# Interface edits in an antibody Fv designed against a YcfA family protein

The target was a YcfA family protein: MGRLRVLSGREVCSILEQHGFQAVRQRGSHIAMQRQTDGGTVTVPVPNHPELKIGTLLSIIRQSGITRNAFEE

The starting Fv, numbered sequentially along each chain, was: VH: QVQLVQSGAEVKKPGSSVKVSCKASGYDLDSQASSWVRQAPGQGLEYLGIIYLYYGETNYNEKFKGRVTITADKSTSTAYMELSSLRSEDTAVYYCARELIERSPKLKLVFVWGQGTMVTVSS VL: DVVMTQSPLSLPVTLGQPASISCRSSQSVPELLEWLRLYWFQQRPGQSPRRLIYEASNRDSGVPDRFSGSGSGTDFTLKISRVEAEDVGVYYCMQKRFSQRTFGQGTKLEIK

The two are predicted to dock like this:
Amino acid sequence: MGRLRVLSGREVCSILEQHGFQAVRQRGSHIAMQRQTDGGTVTVPVPNHPELKIGTLLSIIRQSGITRNAFEE
Amino acid sequence: QVQLVQSGAEVKKPGSSVKVSCKASGYDLDSQASSWVRQAPGQGLEYLGIIYLYYGETNYNEKFKGRVTITADKSTSTAYMELSSLRSEDTAVYYCARELIERSPKLKLVFVWGQGTMVTVSS
Amino acid sequence: DVVMTQSPLSLPVTLGQPASISCRSSQSVPELLEWLRLYWFQQRPGQSPRRLIYEASNRDSGVPDRFSGSGSGTDFTLKISRVEAEDVGVYYCMQKRFSQRTFGQGTKLEIK
């Protein structure tokens, strides 16, 4: 299990986009990143911070369904 | 360094289909998006569609929806674009492009184009 | 549908002089969160395109610092501070909007 990168909100959104998520709106400091599925949508809020806390990053990984590896060094 | 190699030139008759392949050599990266763009002789670039390899989801330019199909084979790092019901106006060089994330301590987005595939549609 | 309009379409430039290419979007380019969805590509004669600028103003790896991008909203500019012979080619702006991509018509840069 590799070390998680230190990532900004913008960088996390770039990773999510590579997996089919798109920025669809902003609510306050959060970007709604959304992917269409056959059964509906998956939406992951991403804080637009220069550096995300590790707990926030782990929550985004979990909600997105993307392998942790995509966020590792 | 990632390189994209496309299949060779094709000559097609109107009404037929063409399928162009695009293989990434050197690496197999699931976190890629593969897009397709064409360029008619003497003309500009025109977007056809994209596939996101991780989930296999596609999105197409509305102009070509119903005629274009983009697929991928992760085991061979190959994406495919198929254009059906060909007309002479579809004569163009077809490019694949990939956007990918380089694995390094600092996140780096890399954007690579294939060499292009000439498709000629004529009677 | 978004339309991207470049000007000029033909740009003859004296070697060593600056060049400027304009790109206008029919709809505001998404500025959600300081990342602009505007890109510039260069296509040298007989070659595939390559990305020069991403997110309106960031140079891609290996792109000389004489290239710079700027703009927001509907108006964007690519500048070359001193044109070199290797800069001959066609330049395209592109807007990303969700999964859609729309290119401008291209600007052909030539040395006069």

All structures and effects on binding were computed predictions rather than measurements.

## Heavy S31Y and light S99N

The mutant combining heavy S31Y and light S99N ranked about the same as the starting sequence, which remained the working design. In CDR-H1, the serine's hydrogen bond to target H19 gave way to a tyrosine resting against target H19, T67 and A70. In CDR-L3, asparagine hydrogen-bonded to target Q22, as serine had.

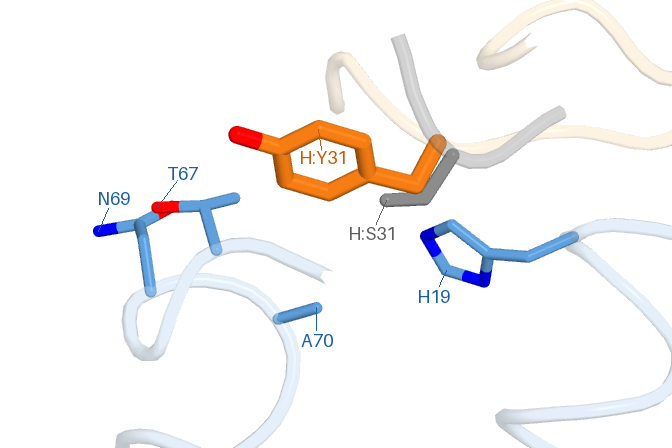
Heavy S31Y, with the old side chain in gray, the new one in orange, and target H19, T67, N69 and A70 in blue. Dashes in these pictures mark polar contacts in a single prediction; the discussion ignores those that don't recur across predictions.

## Heavy A33Q

Heavy A33Q gave a better predicted binder and was carried into the working design. This CDR-H1 alanine had scarcely reached target Q18, whereas the longer glutamine lay against it, probably filling spare room with a side chain suited to a polar neighbour. In CDR-H3, the backbone of heavy E102 also gained a hydrogen bond to target R5.

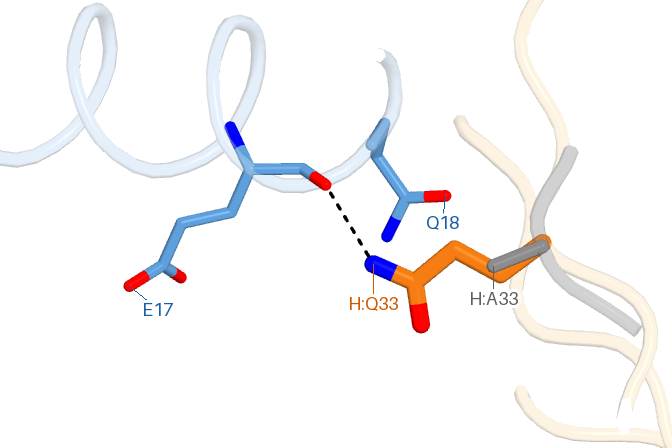
Heavy A33Q beside target E17 and Q18.

## Heavy Q32N and R103K

Together, heavy Q32N and R103K left the ranking essentially unchanged and were not kept. Heavy position 32 only grazed target Q18 with either amide. In CDR-H3, arginine had hydrogen-bonded to target N69 and the backbone of target E73, while lysine merely brushed target R5. The arginine's bonds therefore seemed dispensable, although a new backbone hydrogen bond from light S99 to target Q22 may have compensated.

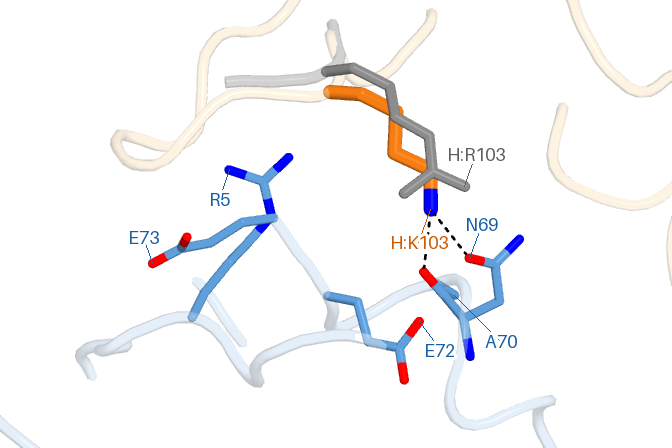
Heavy R103K with target R5, N69 and E73.

## Light L32K

Light L32K ranked worse than the working design. The CDR-L1 leucine had sat against target A23 and I31, but lysine found no lasting partner, plausibly because its charge suited that nonpolar patch poorly. Contacts also shifted further away, with heavy Y52 and Y54 losing hydrogen bonds to target Q22 and T67, respectively.

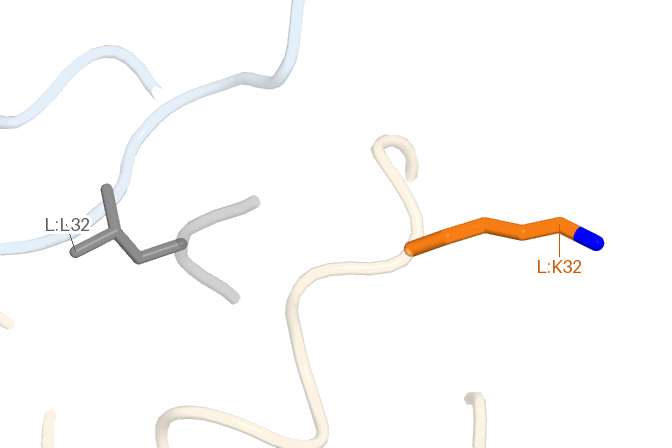
Light L32K, with the old binder laid onto the new pose and no target residue near enough to draw.

## Heavy S104G

With heavy S104G, the Fv was about as likely to bind, by the model, and serine was retained. This CDR-H3 residue hydrogen-bonded to target R5 through its backbone, so glycine could do the same. Some packing disappeared elsewhere, including that of heavy Q33 against target Q18, without evident cost.

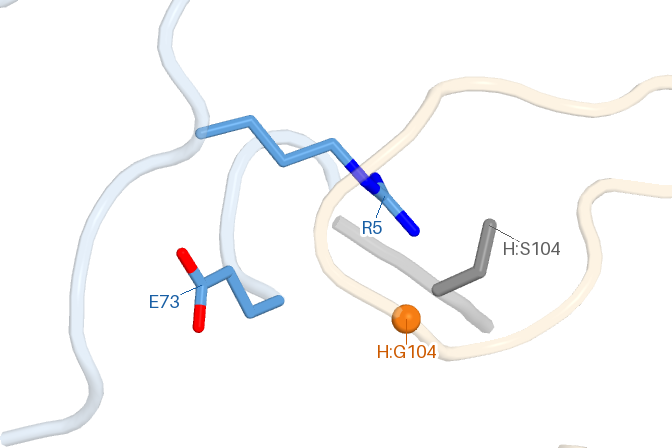
Heavy S104G near target R5 and E73.

## Heavy Q33L

Heavy Q33L produced a poorer predicted binder. Leucine still lay against target Q18, but heavy E99 lost its packing there, and heavy Y52 lost its hydrogen bond to target Q22. Since glutamine outranked both alanine and leucine, the position appeared to favor polarity as well as reach.

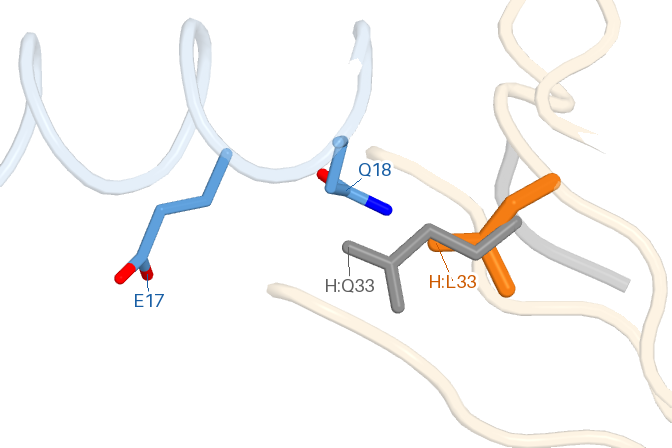
Heavy Q33L beside target E17 and Q18.

## Heavy Y55V

The heavy Y55V mutant was less likely to bind, by the model. The CDR-H2 tyrosine had leaned on target R35 and hydrogen-bonded to the backbone of target S64; valine kept only the former contact. Neighbouring heavy Y54 also lost its hydrogen bonds to the target backbone at G65 and T67, suggesting that the large ring had helped seat the loop.

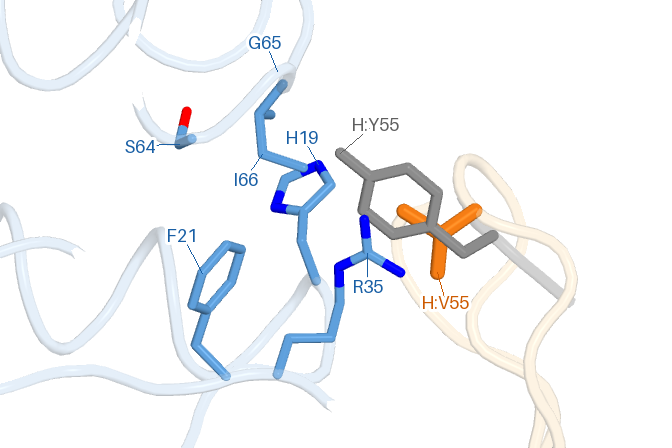
Heavy Y55V with target R35, S64 and G65.

## Heavy Y52T and light R37N

Combining heavy Y52T with light R37N made the design rank far worse. In CDR-H2, tyrosine had covered target H19 and G20 and hydrogen-bonded to target Q22, whereas threonine only skimmed H19 and G20. In the light framework, the short, neutral asparagine could not replace the arginine's salt bridge to target E17. Either loss could have been costly, and their shares could not be separated.

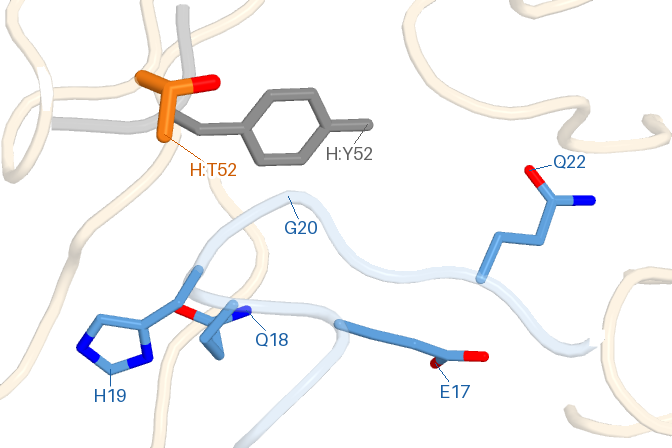
Heavy Y52T with target E17, H19, G20 and Q22.

## Heavy L109P

Heavy L109P ranked worse. The CDR-H3 leucine had rested against target Q18, while proline made no persistent target contact. Heavy E99 also lost its packing against target Q18, and a backbone hydrogen bond to target R5 passed from heavy E102 to heavy P105. Proline's constrained backbone may thus have reshaped the loop besides removing a contact.

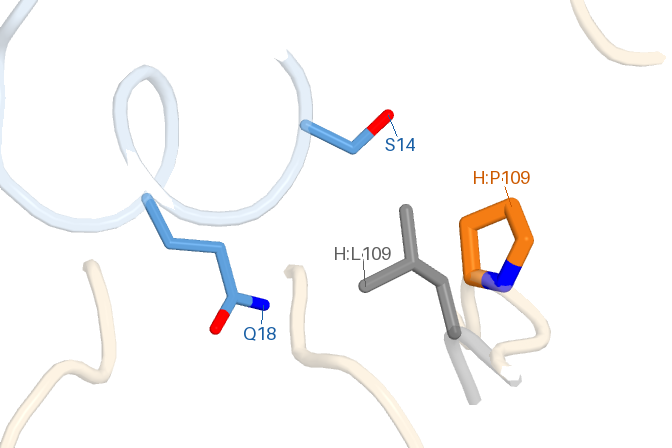
Heavy L109P near target S14 and Q18.

## Heavy S31N and Y52W

The mutant carrying heavy S31N and Y52W was a poorer predicted binder. Heavy S31 had no stable contact in the working design, and asparagine reached target H19 and A70. Tryptophan still covered target H19 and G20, but hydrogen-bonded to the backbone of target E17 instead of to target Q22. Light L32 also lost touch with target I31. The larger ring may have fitted less well, although neither edit was tested alone.

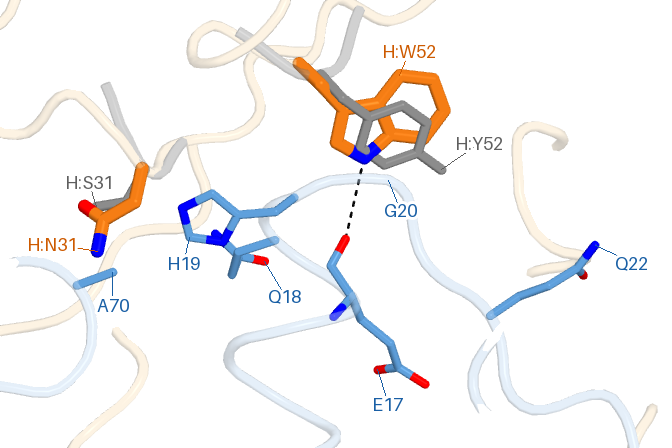
Heavy Y52W and S31N with target E17, H19, G20, Q22 and A70.

## Heavy Y55W and L107I

Heavy Y55W with L107I ranked level with the working design and was not adopted. Tryptophan preserved the contact with target R35, lay against target G65 and hydrogen-bonded to the target backbone at H19 rather than S64. In CDR-H3, isoleucine kept leucine's contacts with target E11 and I15, reached target R5 and L7, and added a backbone hydrogen bond to target E11. Losses elsewhere, including the packing of heavy E57 against target R35, may have offset these gains.

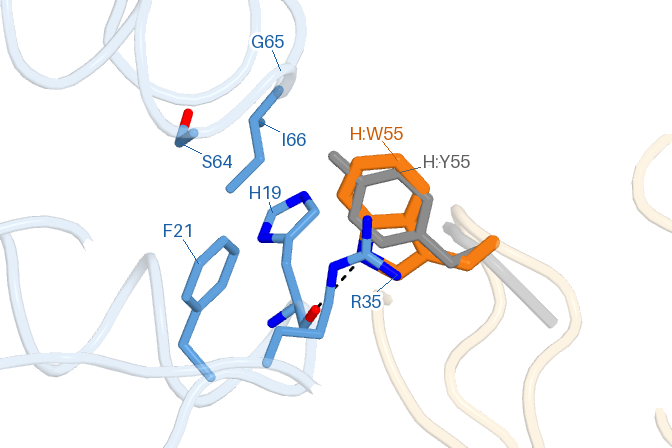
Heavy Y55W with target H19, R35, S64 and G65.

## Heavy E102D and L107E

Heavy E102D and L107E together made binding far less likely, by the model. Aspartate lost the backbone hydrogen bond that heavy E102 had made to target R5, and heavy S104 lost its equivalent bond. The new glutamate at heavy 107 formed a salt bridge with target R5 and still touched target I15, but no longer target E11. A negative charge may have been unwelcome among these acidic and nonpolar residues despite the salt bridge, though the aspartate could also have been responsible.

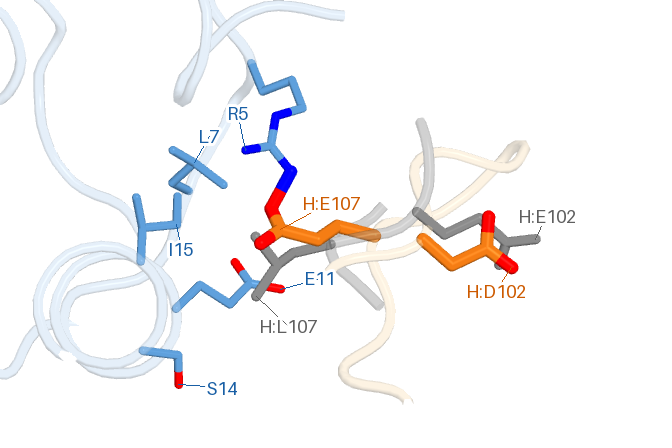
Heavy L107E and E102D with target R5, L7, E11 and I15.

## Light L32W

Light L32W gave neither a better nor a poorer predicted binder, so leucine stayed. Tryptophan kept the contact with target A23 and exchanged target I31 for R25 and Q26, while adjacent light L33 lost its hold on target Q26 and I31. The extra bulk apparently redistributed the packing without improving it.

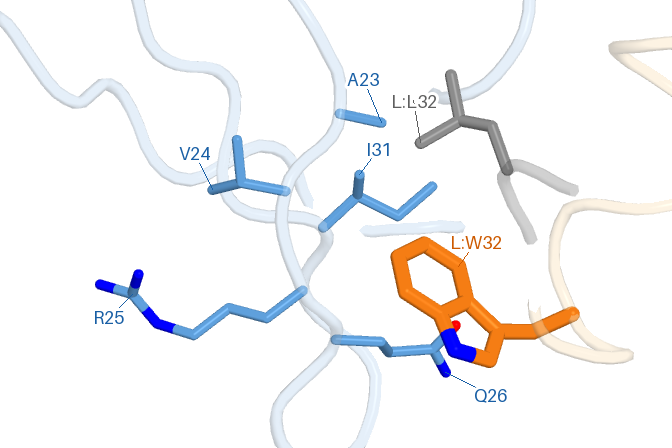
Light L32W with target A23, R25, Q26 and I31, the old binder laid onto the new pose.

## Heavy Y55A

The heavy Y55A mutant ranked worse. Alanine hardly reached target R35 and could not make the tyrosine's hydrogen bond to the backbone of target S64. Taken with the valine and tryptophan mutants, this suggested a preference for a large aromatic side chain able both to lie along the arginine and to donate a hydrogen bond.

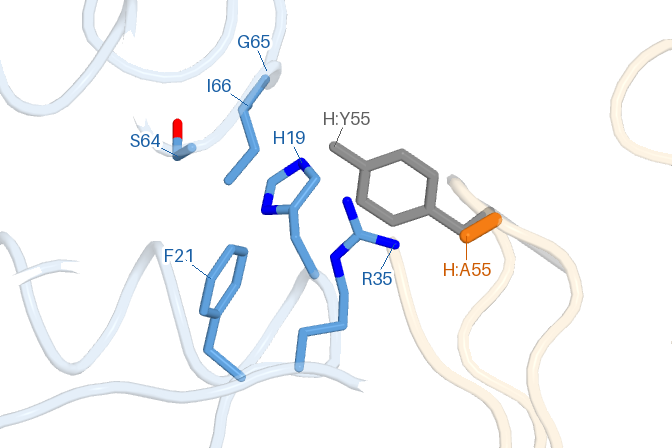
Heavy Y55A with target R35, S64 and G65.

## Heavy S104A and L109F

Pairing heavy S104A with L109F made no appreciable difference to the ranking, and neither edit was kept. Alanine, like serine and glycine, bonded to target R5 through its backbone. Phenylalanine retained leucine's contact with target Q18 and spread along the target helix to S14 and I15. The contacts did not explain why this broader coverage brought no gain.

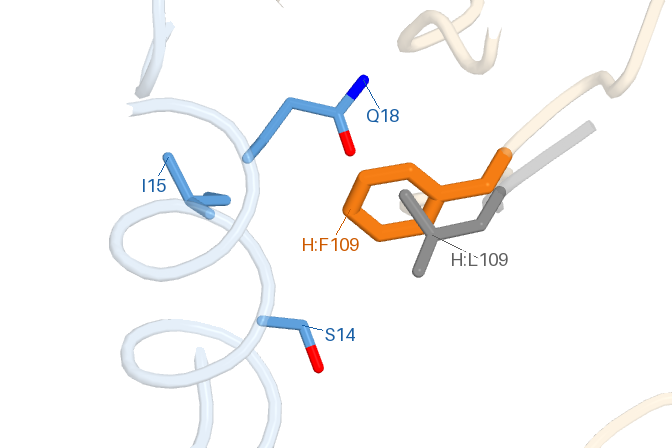
Heavy L109F with target S14, I15 and Q18.

## Heavy D28T and light L32W

The mutant with heavy D28T and light L32W was an equivalent predicted binder, leaving the working design unchanged. Heavy position 28, in CDR-H1, had no sustained target contact with either residue. The light-chain tryptophan again gave up target I31, this time lying along target A23, V24, R25 and Q26, consistent with this site having room for a larger nonpolar group.

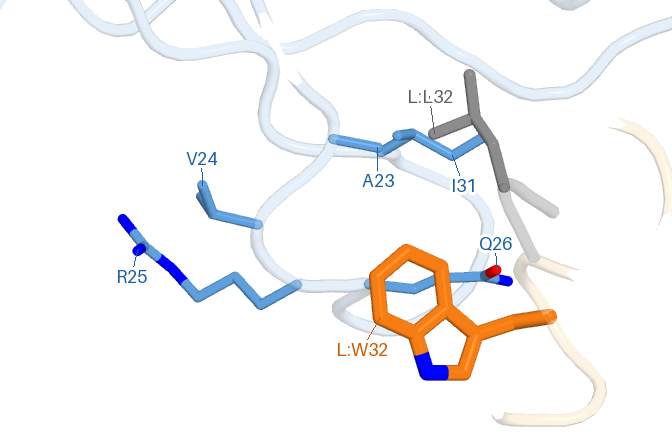
Light L32W with target A23, V24, R25 and Q26, the old binder laid onto the new pose.

## Heavy E57Q and L107F

Heavy E57Q with L107F ranked better, and both edits entered the working design. In CDR-H2, glutamine gave up the glutamate's salt bridge to target R35 but stayed against that residue and hydrogen-bonded to the backbone of target G20. Nearby, heavy Y55 gained a hydrogen bond to the backbone of target G65. Phenylalanine kept leucine's contacts with target E11 and I15 and added target L7. The benefit could have come from the new hydrogen bonds, fuller nonpolar packing or both.

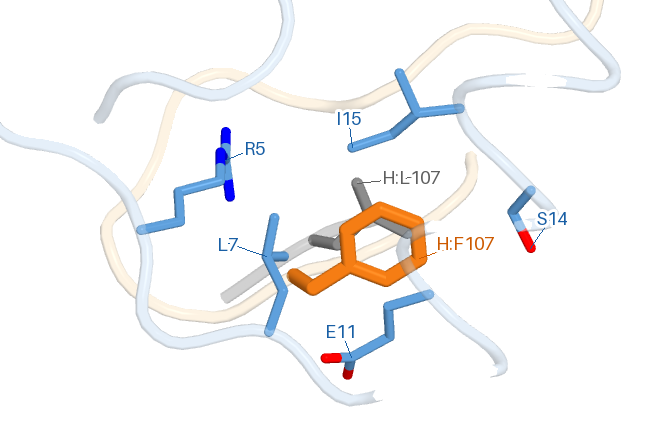
Heavy L107F with target L7, E11 and I15.

## The final design and what the predictions favored

The best design overall carried heavy A33Q, E57Q and L107F, ranked better than the start and had a confidently predicted interface. Its sequence was: VH: QVQLVQSGAEVKKPGSSVKVSCKASGYDLDSQQSSWVRQAPGQGLEYLGIIYLYYGQTNYNEKFKGRVTITADKSTSTAYMELSSLRSEDTAVYYCARELIERSPKFKLVFVWGQGTMVTVSS VL: DVVMTQSPLSLPVTLGQPASISCRSSQSVPELLEWLRLYWFQQRPGQSPRRLIYEASNRDSGVPDRFSGSGSGTDFTLKISRVEAEDVGVYYCMQKRFSQRTFGQGTKLEIK

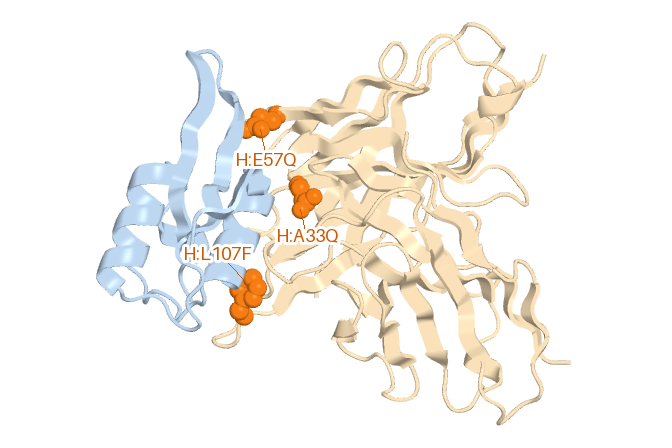
The final complex, with the target in pale blue, the binder in pale orange and the side chains that differ from the start as orange spheres.

The predictions favored an aromatic CDR-H2 that combined packing with hydrogen bonding: heavy Y52 over target H19 and G20, heavy Y54 along target G65 to T67, and a large ring at heavy 55 against target R35. Beside target Q18, they preferred glutamine at heavy 33 to alanine or leucine, although its direct contact did not persist in the final model. They also favored, as a pair, neutral glutamine at heavy 57 and phenylalanine at heavy 107, the latter facing target L7 and I15.

In the light chain, leucine or tryptophan suited position 32 beside target A23, and the best design retained the salt bridge from light R37 to target E17. Heavy 104, which met target R5 through its backbone, accepted each small residue tried, and heavy 109 accepted leucine or phenylalanine.

The predictions argued against small side chains at heavy 55, proline at heavy 109 and lysine at light 32. On the less certain evidence of paired edits, they also argued against replacing heavy Y52 or light R37, shortening heavy E102, and placing an acidic residue at heavy 107.